# Mutating a minibinder against 2-dehydropantoate 2-reductase

Target sequence: MTSLVSALDNAGLSPTWTEDISRSIWQKLLINIAINPICAISGVRNGALLENDLWEQSQELLEESLSVARASGIDISNSEMQDLLIEVVDSTSENRCSMLQDLMAGRKTEIDSLCGYVIMMGEGLGIPTPLNSMLMALVKGVEMSSQRD

Starting binder sequence: SEEREKILKEVEEILEELRPEFEEAERNGDVETLEEIVEVLEKLIVIASDDEELSDKALYFYQEVPIVIYKIKKQ

The two are predicted to dock like this:
């Protein structure tokens, strides 16, 4: 075990360590879920997510995924996540998301770690995740097409 | 700062060391080791929180491991 890991084990980093980790992880996951699969399948830069049709789907996907987060005990509001998502999309509007870059390069994406994770959590909590399931299937379909070429 | 850069480099090194450990534990169905890896990854995400690329790398790895644990236990 490295010296950094030993120091973490011995002292802890902060008094809110466990609560901060769970919330921070979910916020980051929810932002990536709202952006990456939609932009990757559509082949667009992040800023295009603000177009009405894409935005509507992003919001529905965010809401589905947030319901799983809340059922798992995370205290995050819809408005808080919407504000954060808009901020991230605006600040990265000219970027191609990492998932789109992976597809363009013929690489496997992180879709299992994003949508797949929410699907798994929802299954354990008895919450349906049809949007995450559909997007994961579609991204995997694009992966299969890209990797053969 | 110089200290911050050194910490972030160590985070990256730990992530690289954890990958083969994860792969071996996955092959062996070693849930106990996988759970220990999850705990380390949780800490790394927080430590690297101000470096978006590195914290994303840690986050994606972190999310792979519970999926594997779930699949092992479902069998």
């Amino acid at each position: 075990m490295t010296s950094l890991v030993s120091a973490l084990d011995n002292a802890g980093l902060s008094p809110t360590w466990t609560e901060d980790i769970s919330r921070s992880i979910w916020q980051k996951l929810l932002i990536n879920i709202a952006i990456n699969p939609i932009c990757a399948i559509s082949g667009v830069r992040n800023g295009a997510l603000l177009e009405n049709d894409l935005w509507e789907q992003s919001q529905e996907l965010l809401e589905e995924s947030l319901s799983v987060a809340r059922a798992s005990g995370i205290d995050i509001s819809n408005s808080e996540m919407q504000d954060l998502l808009i901020e991230v999309v605006d600040s990265t509007s000219e970027n191609r998301c990492s998932m789109l870059q992976d597809l363009m390069a013929g690489r496997k994406t992180e879709i299992d770690s994003l949508c797949g994770y929410v699907i798994m959590m929802g299954e354990g909590l008895g919450i349906p995740t049809p949007l995450n399931s559909m997007l994961m299937a579609l991204v995997k379909g694009v992966e299969m097409s890209s990797q053969r070429d | 700062s110089e200290e911050r850069e050194k910490i972030l480099k160590e985070v990256e090194e730990i992530l690289e060391e954890l990958r083969p450990e994860f792969e071996e534990a996955e092959r062996n169905g070693d849930v106990e080791t996988l759970e220990e890896i999850v705990e380390v990854l949780e800490k790394l995400i927080v430590i690297a929180s101000d470096d978006e690329e590195l914290s994303d790398k840690a986050l994606y790895f972190y999310q792979e491991v519970p999926i594997v644990i779930y699949k092992i236990k479902k069998q």

The target is 2-dehydropantoate 2-reductase from Candidatus Poseidoniales, possibly a single domain of it. The site is mostly helical. It combines nonpolar target residues, including L4, L8, I21, I25, L29, L114 and M120, with aromatic W17 and Y117 and polar or charged K28, N32, N36, S113 and E123.

Every structure and outcome here is computed, and nothing about binding is measured. The 75-residue binder starts without a reliable pose, and each round mutates the running best.

## Round 1: E52→K + Y60→N

What follows from a charge reversal and a smaller polar side chain on binder helix 3?

Prediction: The score is about level, and the starting design remains the running best. Neither version settles convincingly on the target, so there are no contacts to interpret.

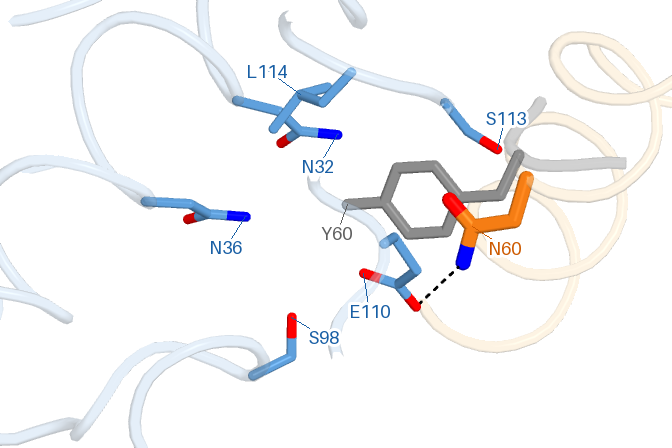
Y60→N near target N32, N36, E110 and L114, with the old side chain gray, the new one orange and target residues blue. In every panel, a dashed line is a polar contact in that particular model; the description keeps to bonds found in a majority of the models.

## Round 2: K43→I + Q63→L

What happens when polar residues on helices 2 and 3 become hydrophobic?

Prediction: This is a large predicted gain, and the double mutant becomes the running best. A defined pose appears, with binder I43 against target L8 and L13, and binder L63 among target L29, S113, L114 and Y117. These largely nonpolar surfaces plausibly suit hydrocarbon better than a charge or an amide. The credit cannot be divided between the mutations.

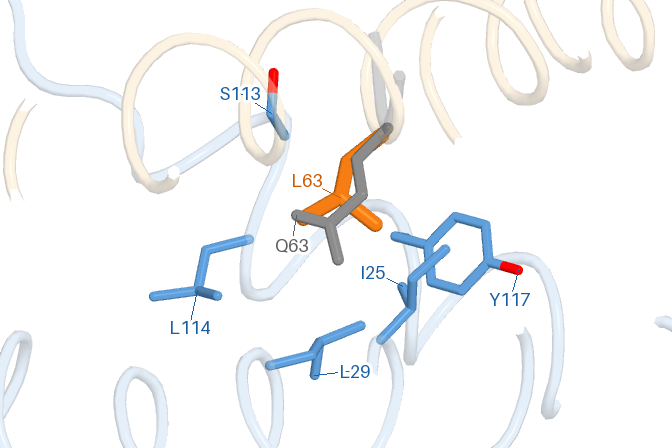
Q63→L with target I25, L29, S113, L114 and Y117.

## Round 3: Y60→H

How does histidine compare with tyrosine at this helix 3 position?

Prediction: The modelled interaction gets weaker, so Y60 stays. Tyrosine hydrogen-bonds to target N32 and N36 and rests against E110 and L114. Histidine keeps only the E110 contact, probably because it is too short to reach the asparagines.

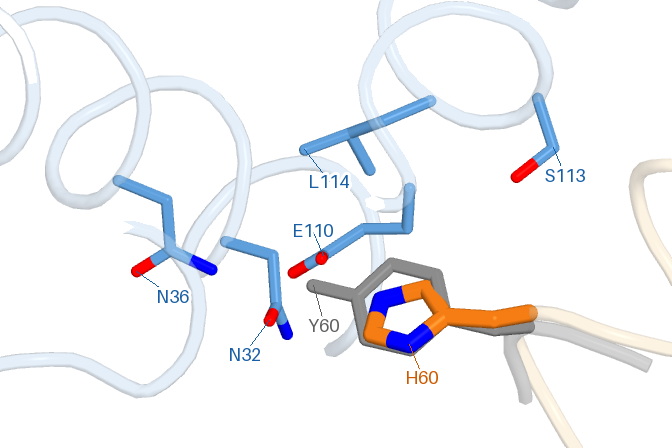
Y60→H with target N32, N36, E110 and L114.

## Round 4: E42→A + L59→M

What comes of alanine on helix 2 together with methionine on helix 3?

Prediction: Modelled binding hardly changes, and neither mutation is kept. Alanine gives up most of the glutamate's contact with target I21 and I25, while methionine retains target K28 and adds L29. The salt bridge from binder E52 to target K28 and the hydrogen bond from binder Y60 to target N32 disappear. The effects may offset each other.

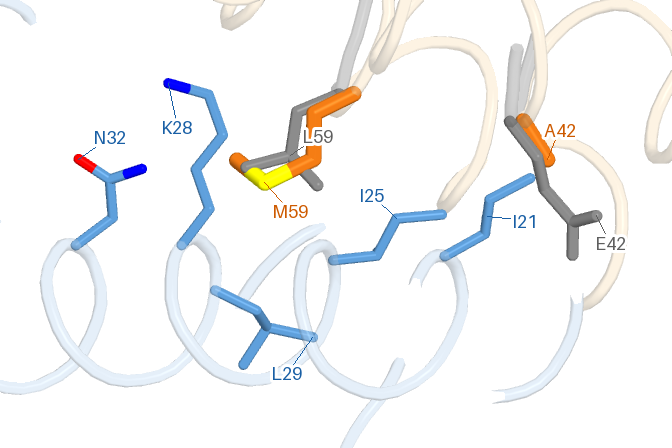
L59→M + E42→A with target I21, I25, K28 and L29.

## Round 5: L63→M

What does a more flexible hydrophobic side chain do here on helix 3?

Prediction: The mutation is predicted to destabilize the complex greatly and is dropped. Methionine still meets target L29, S113 and Y117 but misses L114. The pose shifts, and binder I67 leaves target G116. Hydrophobicity alone appears insufficient at position 63.

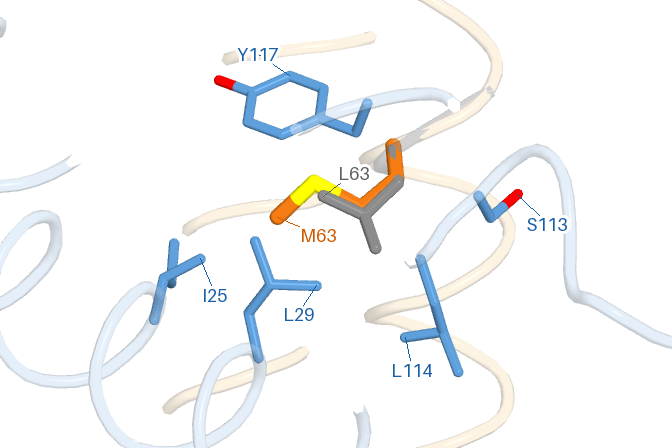
L63→M with target L29, S113, L114 and Y117.

## Round 6: Y62→E

How does the design respond when a helix 3 aromatic becomes acidic?

Prediction: A large predicted loss leaves Y62 in place. Tyrosine lies against target I25, which glutamate only grazes. Binder L63 and I67 also lose target L114 and G116, respectively. A carboxylate is probably a poor substitute for a ring beside this nonpolar surface.

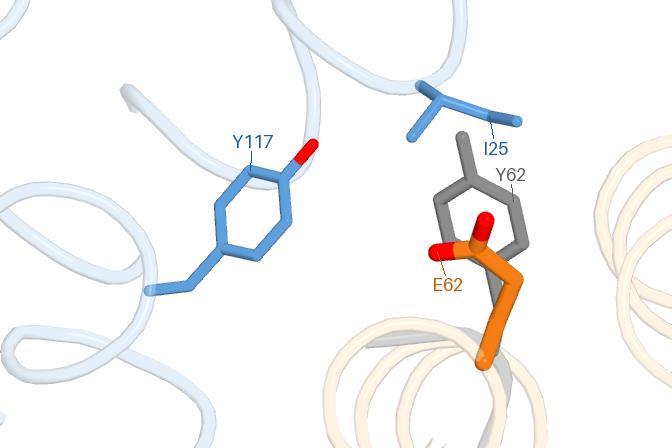
Y62→E with target I25 and Y117.

## Round 7: L63→N

What changes with a polar side chain of roughly leucine's shape?

Prediction: The modelled interaction gets much weaker, and L63 stays. Asparagine hydrogen-bonds to the backbone of target S113 but loses L29 and L114. Binder Y60 also loses its bonds to target N32 and N36. The new hydrogen bond apparently cannot repay these losses.

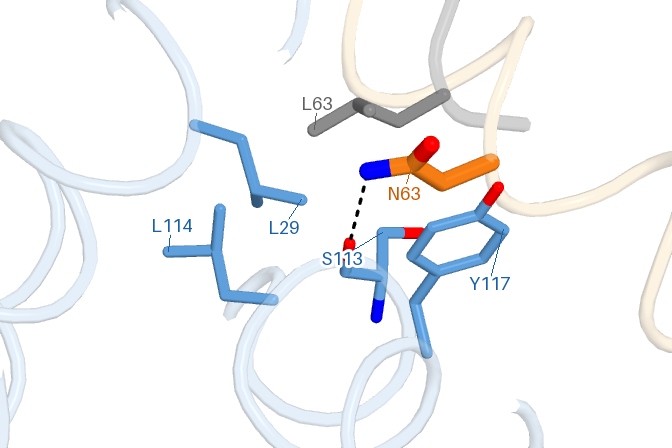
L63→N with target L29, S113, L114 and Y117.

## Round 8: E52→D

What is the effect of shortening this helix 3 acid?

Prediction: The variant is about equal by the score and is not adopted. Aspartate no longer forms the salt bridge to target K28, while binder D56 comes into contact with that lysine. The bridge from position 52 seems dispensable.

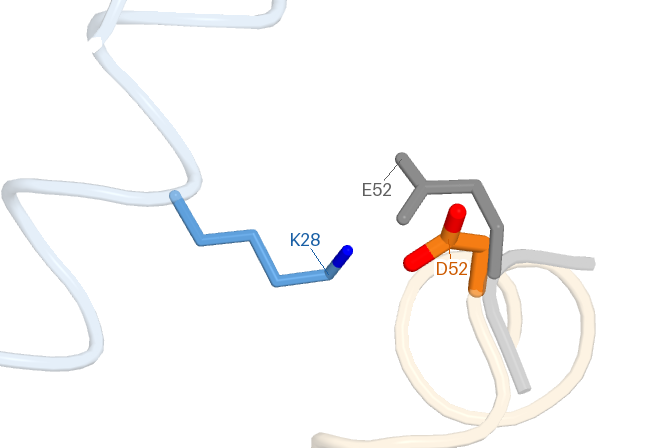
E52→D with target K28.

## Round 9: E52→D + L63→I

How does the shorter acid fare alongside an isomer of leucine?

Prediction: The pair is far inferior by the score and is discarded. Since E52→D alone changes little, isoleucine is the likely cause. It touches target S113 and Y117 but not L29 or L114, and binder Y60 loses its hydrogen bonds to the target asparagines. Branching next to the backbone may put the bulk in an unsuitable place.

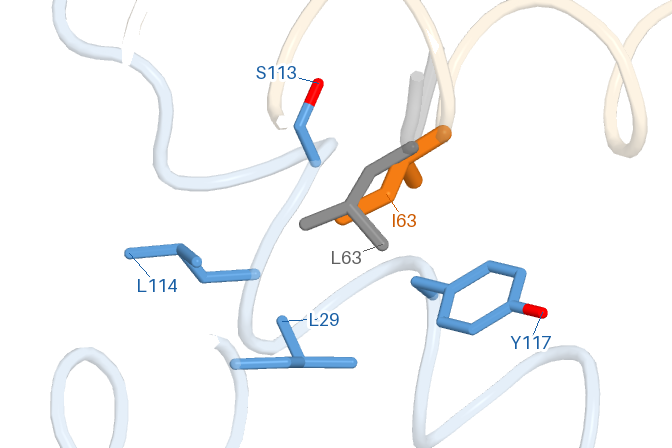
L63→I with target L29, S113, L114 and Y117.

## Round 10: E36→K

What does reversing a charge on helix 2 do?

Prediction: There is no clear predicted gain or loss, so E36 remains. Glutamate only brushes target M1, and lysine finds no consistent partner. Binder E39 ends up near the like-charged target D9 without an evident net cost. Position 36 looks peripheral.

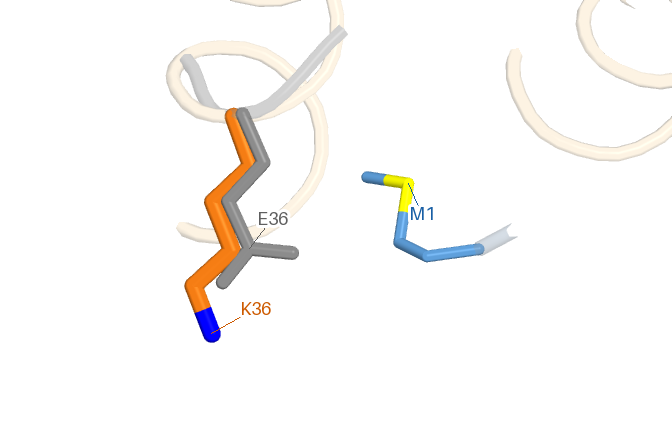
E36→K with target M1.

## Round 11: L63→F

What happens with an aromatic ring at position 63?

Prediction: A large predicted loss rules it out. Phenylalanine keeps target L29, S113 and Y117 and reaches I25, but loses L114. Binder Y60 and I67 lose target N32 and G116, respectively, suggesting that the ring disturbs how helix 3 sits.

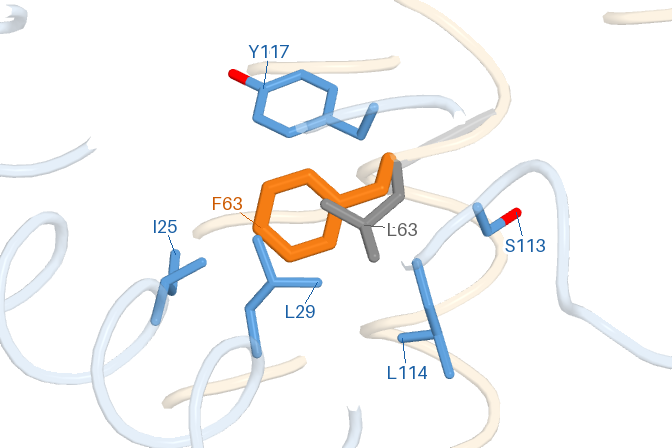
L63→F with target I25, L29, S113, L114 and Y117.

## Round 12: E42→G

What follows from removing this helix 2 side chain altogether?

Prediction: The mutation is predicted to stabilize the complex and joins the running best. Glycine has little of the glutamate's contact with target I21 and I25, while binder S55 now meets target K28. Removing a charge from a nonpolar surface could help. However, alanine does that too and brings no gain when paired with L59→M, so the explanation is uncertain.

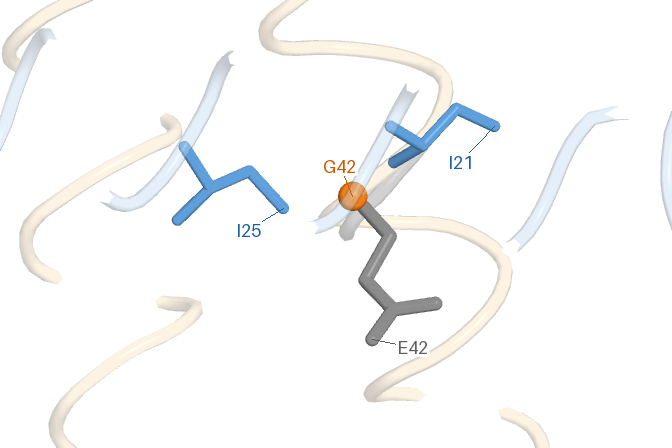
E42→G with target I21 and I25.

## Round 13: I67→V

How does a slightly smaller hydrophobic residue behave late in helix 3?

Prediction: The modelled interaction gets weaker, and I67 is retained. Isoleucine spans target G116, Y117 and M120, whereas valine reaches only M120. Binder Y70 also loses its hydrogen bond to target E123. The extra carbon probably helps fill the space over the target's glycine.

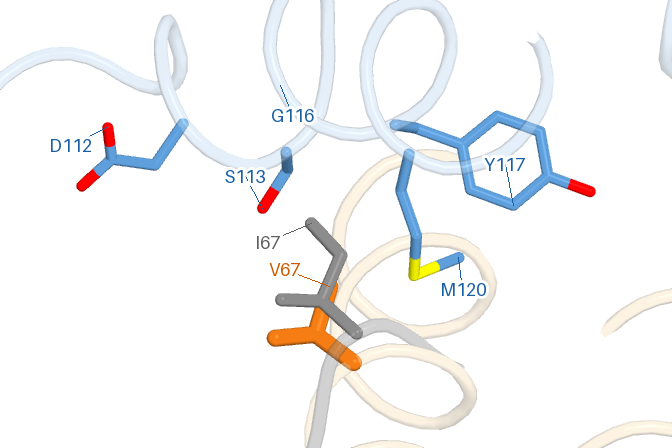
I67→V with target G116, Y117 and M120.

## Round 14: E64→R

What does swapping an acid for a base do beside binder L63?

Prediction: The score stays much the same, as does the running best. Both side chains merely skim target S113, so charge here seems to matter little.

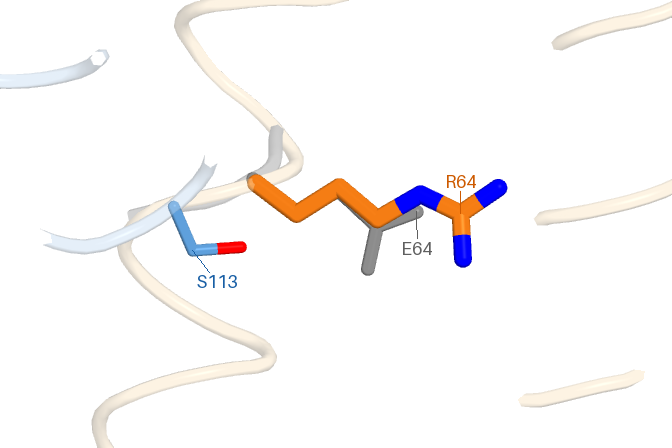
E64→R with target S113.

## Round 15: I45→M

How does an unbranched hydrophobic side chain fare at this helix 2 position?

Prediction: The variant is superior by the score and becomes the running best. Isoleucine contacts only target I25, while methionine also reaches S24 and K28. Its length and flexibility probably let it lie along the target helix, where the hydrocarbon stem of lysine offers packing surface.

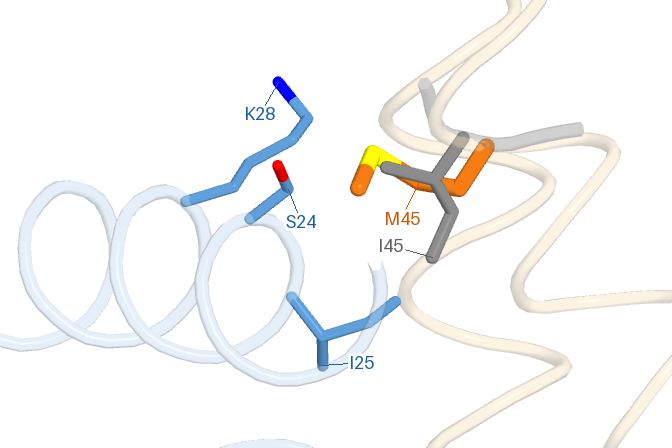
I45→M with target S24, I25 and K28.

## Round 16: L63→P

What does proline do at position 63?

Prediction: It is predicted to destabilize the complex severely and is rejected. Proline retains target S113 and Y117 but loses L29 and L114. Binder Y60 gains a backbone hydrogen bond to target S113, but binder D56 loses its bond to target N32. Besides having less reach, proline lacks the backbone NH used in a helix and may distort it.

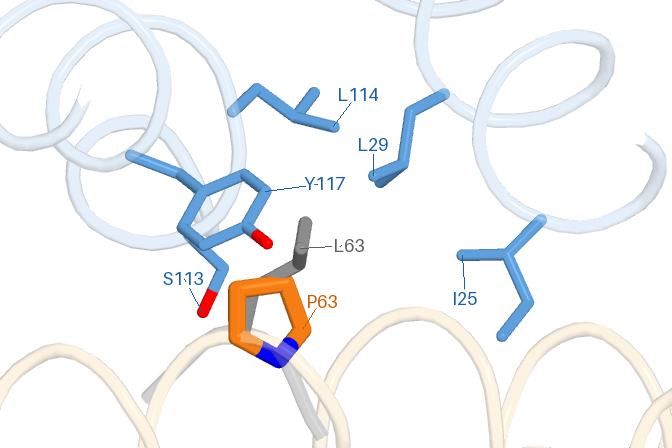
L63→P with target L29, S113, L114 and Y117.

## Round 17: Y62→H

How does a smaller, more polar ring compare at position 62?

Prediction: Modelled binding is essentially unchanged, and Y62 stays. Histidine preserves the packing on target I25, which supports the idea that a ring suits this spot. Binder L63 and I67 lose target L114 and G116, as they do with Y62→E, so those losses alone cannot explain round 6.

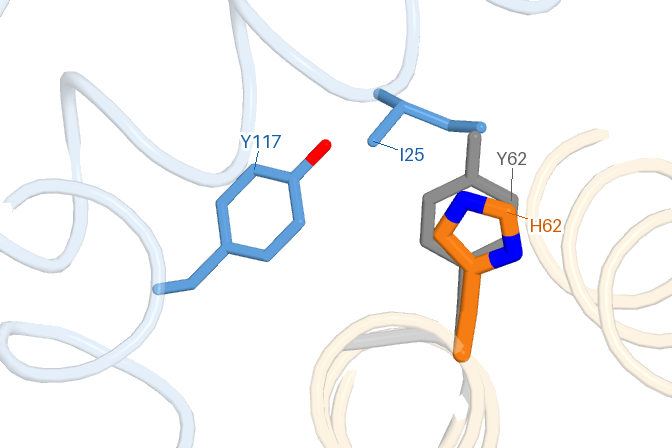
Y62→H with target I25 and Y117.

## Round 18: L59→I

What comes of moving the branch point of this helix 3 side chain?

Prediction: The predicted loss is large, so L59 is kept. Leucine touches target I25 and K28, but isoleucine holds only K28. Binder M45 also loses target S24 and K28, and binder S55 loses its hydrogen bond to that lysine. Methionine is tolerated here alongside E42→A, so branching next to the backbone may be the problem.

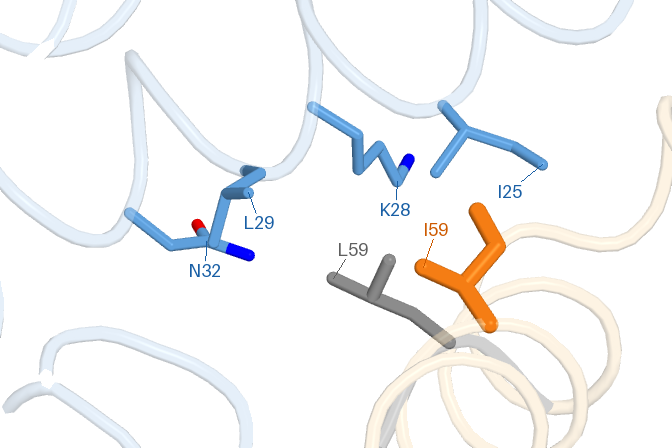
L59→I with target I25, K28, L29 and N32.

## The resulting design

The overall best comes from round 15 and carries E42→G + K43→I + I45→M + Q63→L. It is far superior to the start by the score and has a confidently predicted interface.

Final binder sequence: SEEREKILKEVEEILEELRPEFEEAERNGDVETLEEIVEVLGILMVIASDDEELSDKALYFYLEVPIVIYKIKKQ

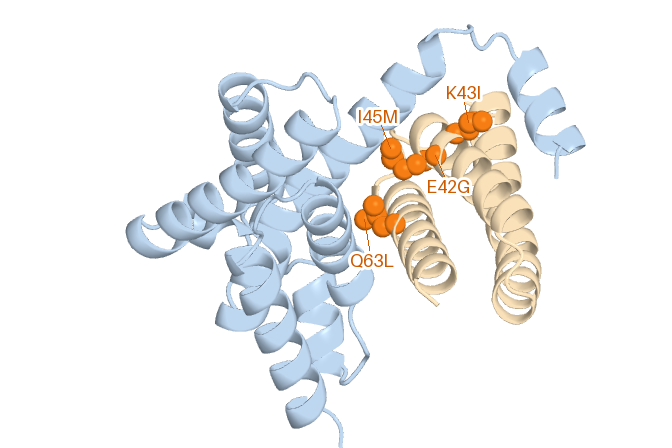
The whole final complex, with the target pale blue, the binder pale orange and side chains that differ from the start as orange spheres.

## What this target wants from a binder

The predictions favor closely fitted hydrophobic side chains on helix 3. Binder L63 sits among target L29, S113, L114 and Y117, and every replacement tried brings a large predicted loss. Binder L59 covers target I25 and K28, while binder I67 lies on target S113, G116 and Y117.

Around these, the models favor tyrosine at 60 to reach target N32 and N36, and a ring at 62 against target I25. Binder S55 and D56 engage target K28, and binder Y70 hydrogen-bonds to target E123, though these positions are untested.

On helix 2, they favor methionine at 45 and, for less clear reasons, glycine at 42. Binder I43 meets target L8 and W17 in the final model, but its own contribution is never isolated.

Charge reversals at 36 and 64, or a shorter acid at 52, make little predicted difference. The predictions argue against replacing L63, placing isoleucine at 59 or glutamate at 62, and shortening Y60 or I67.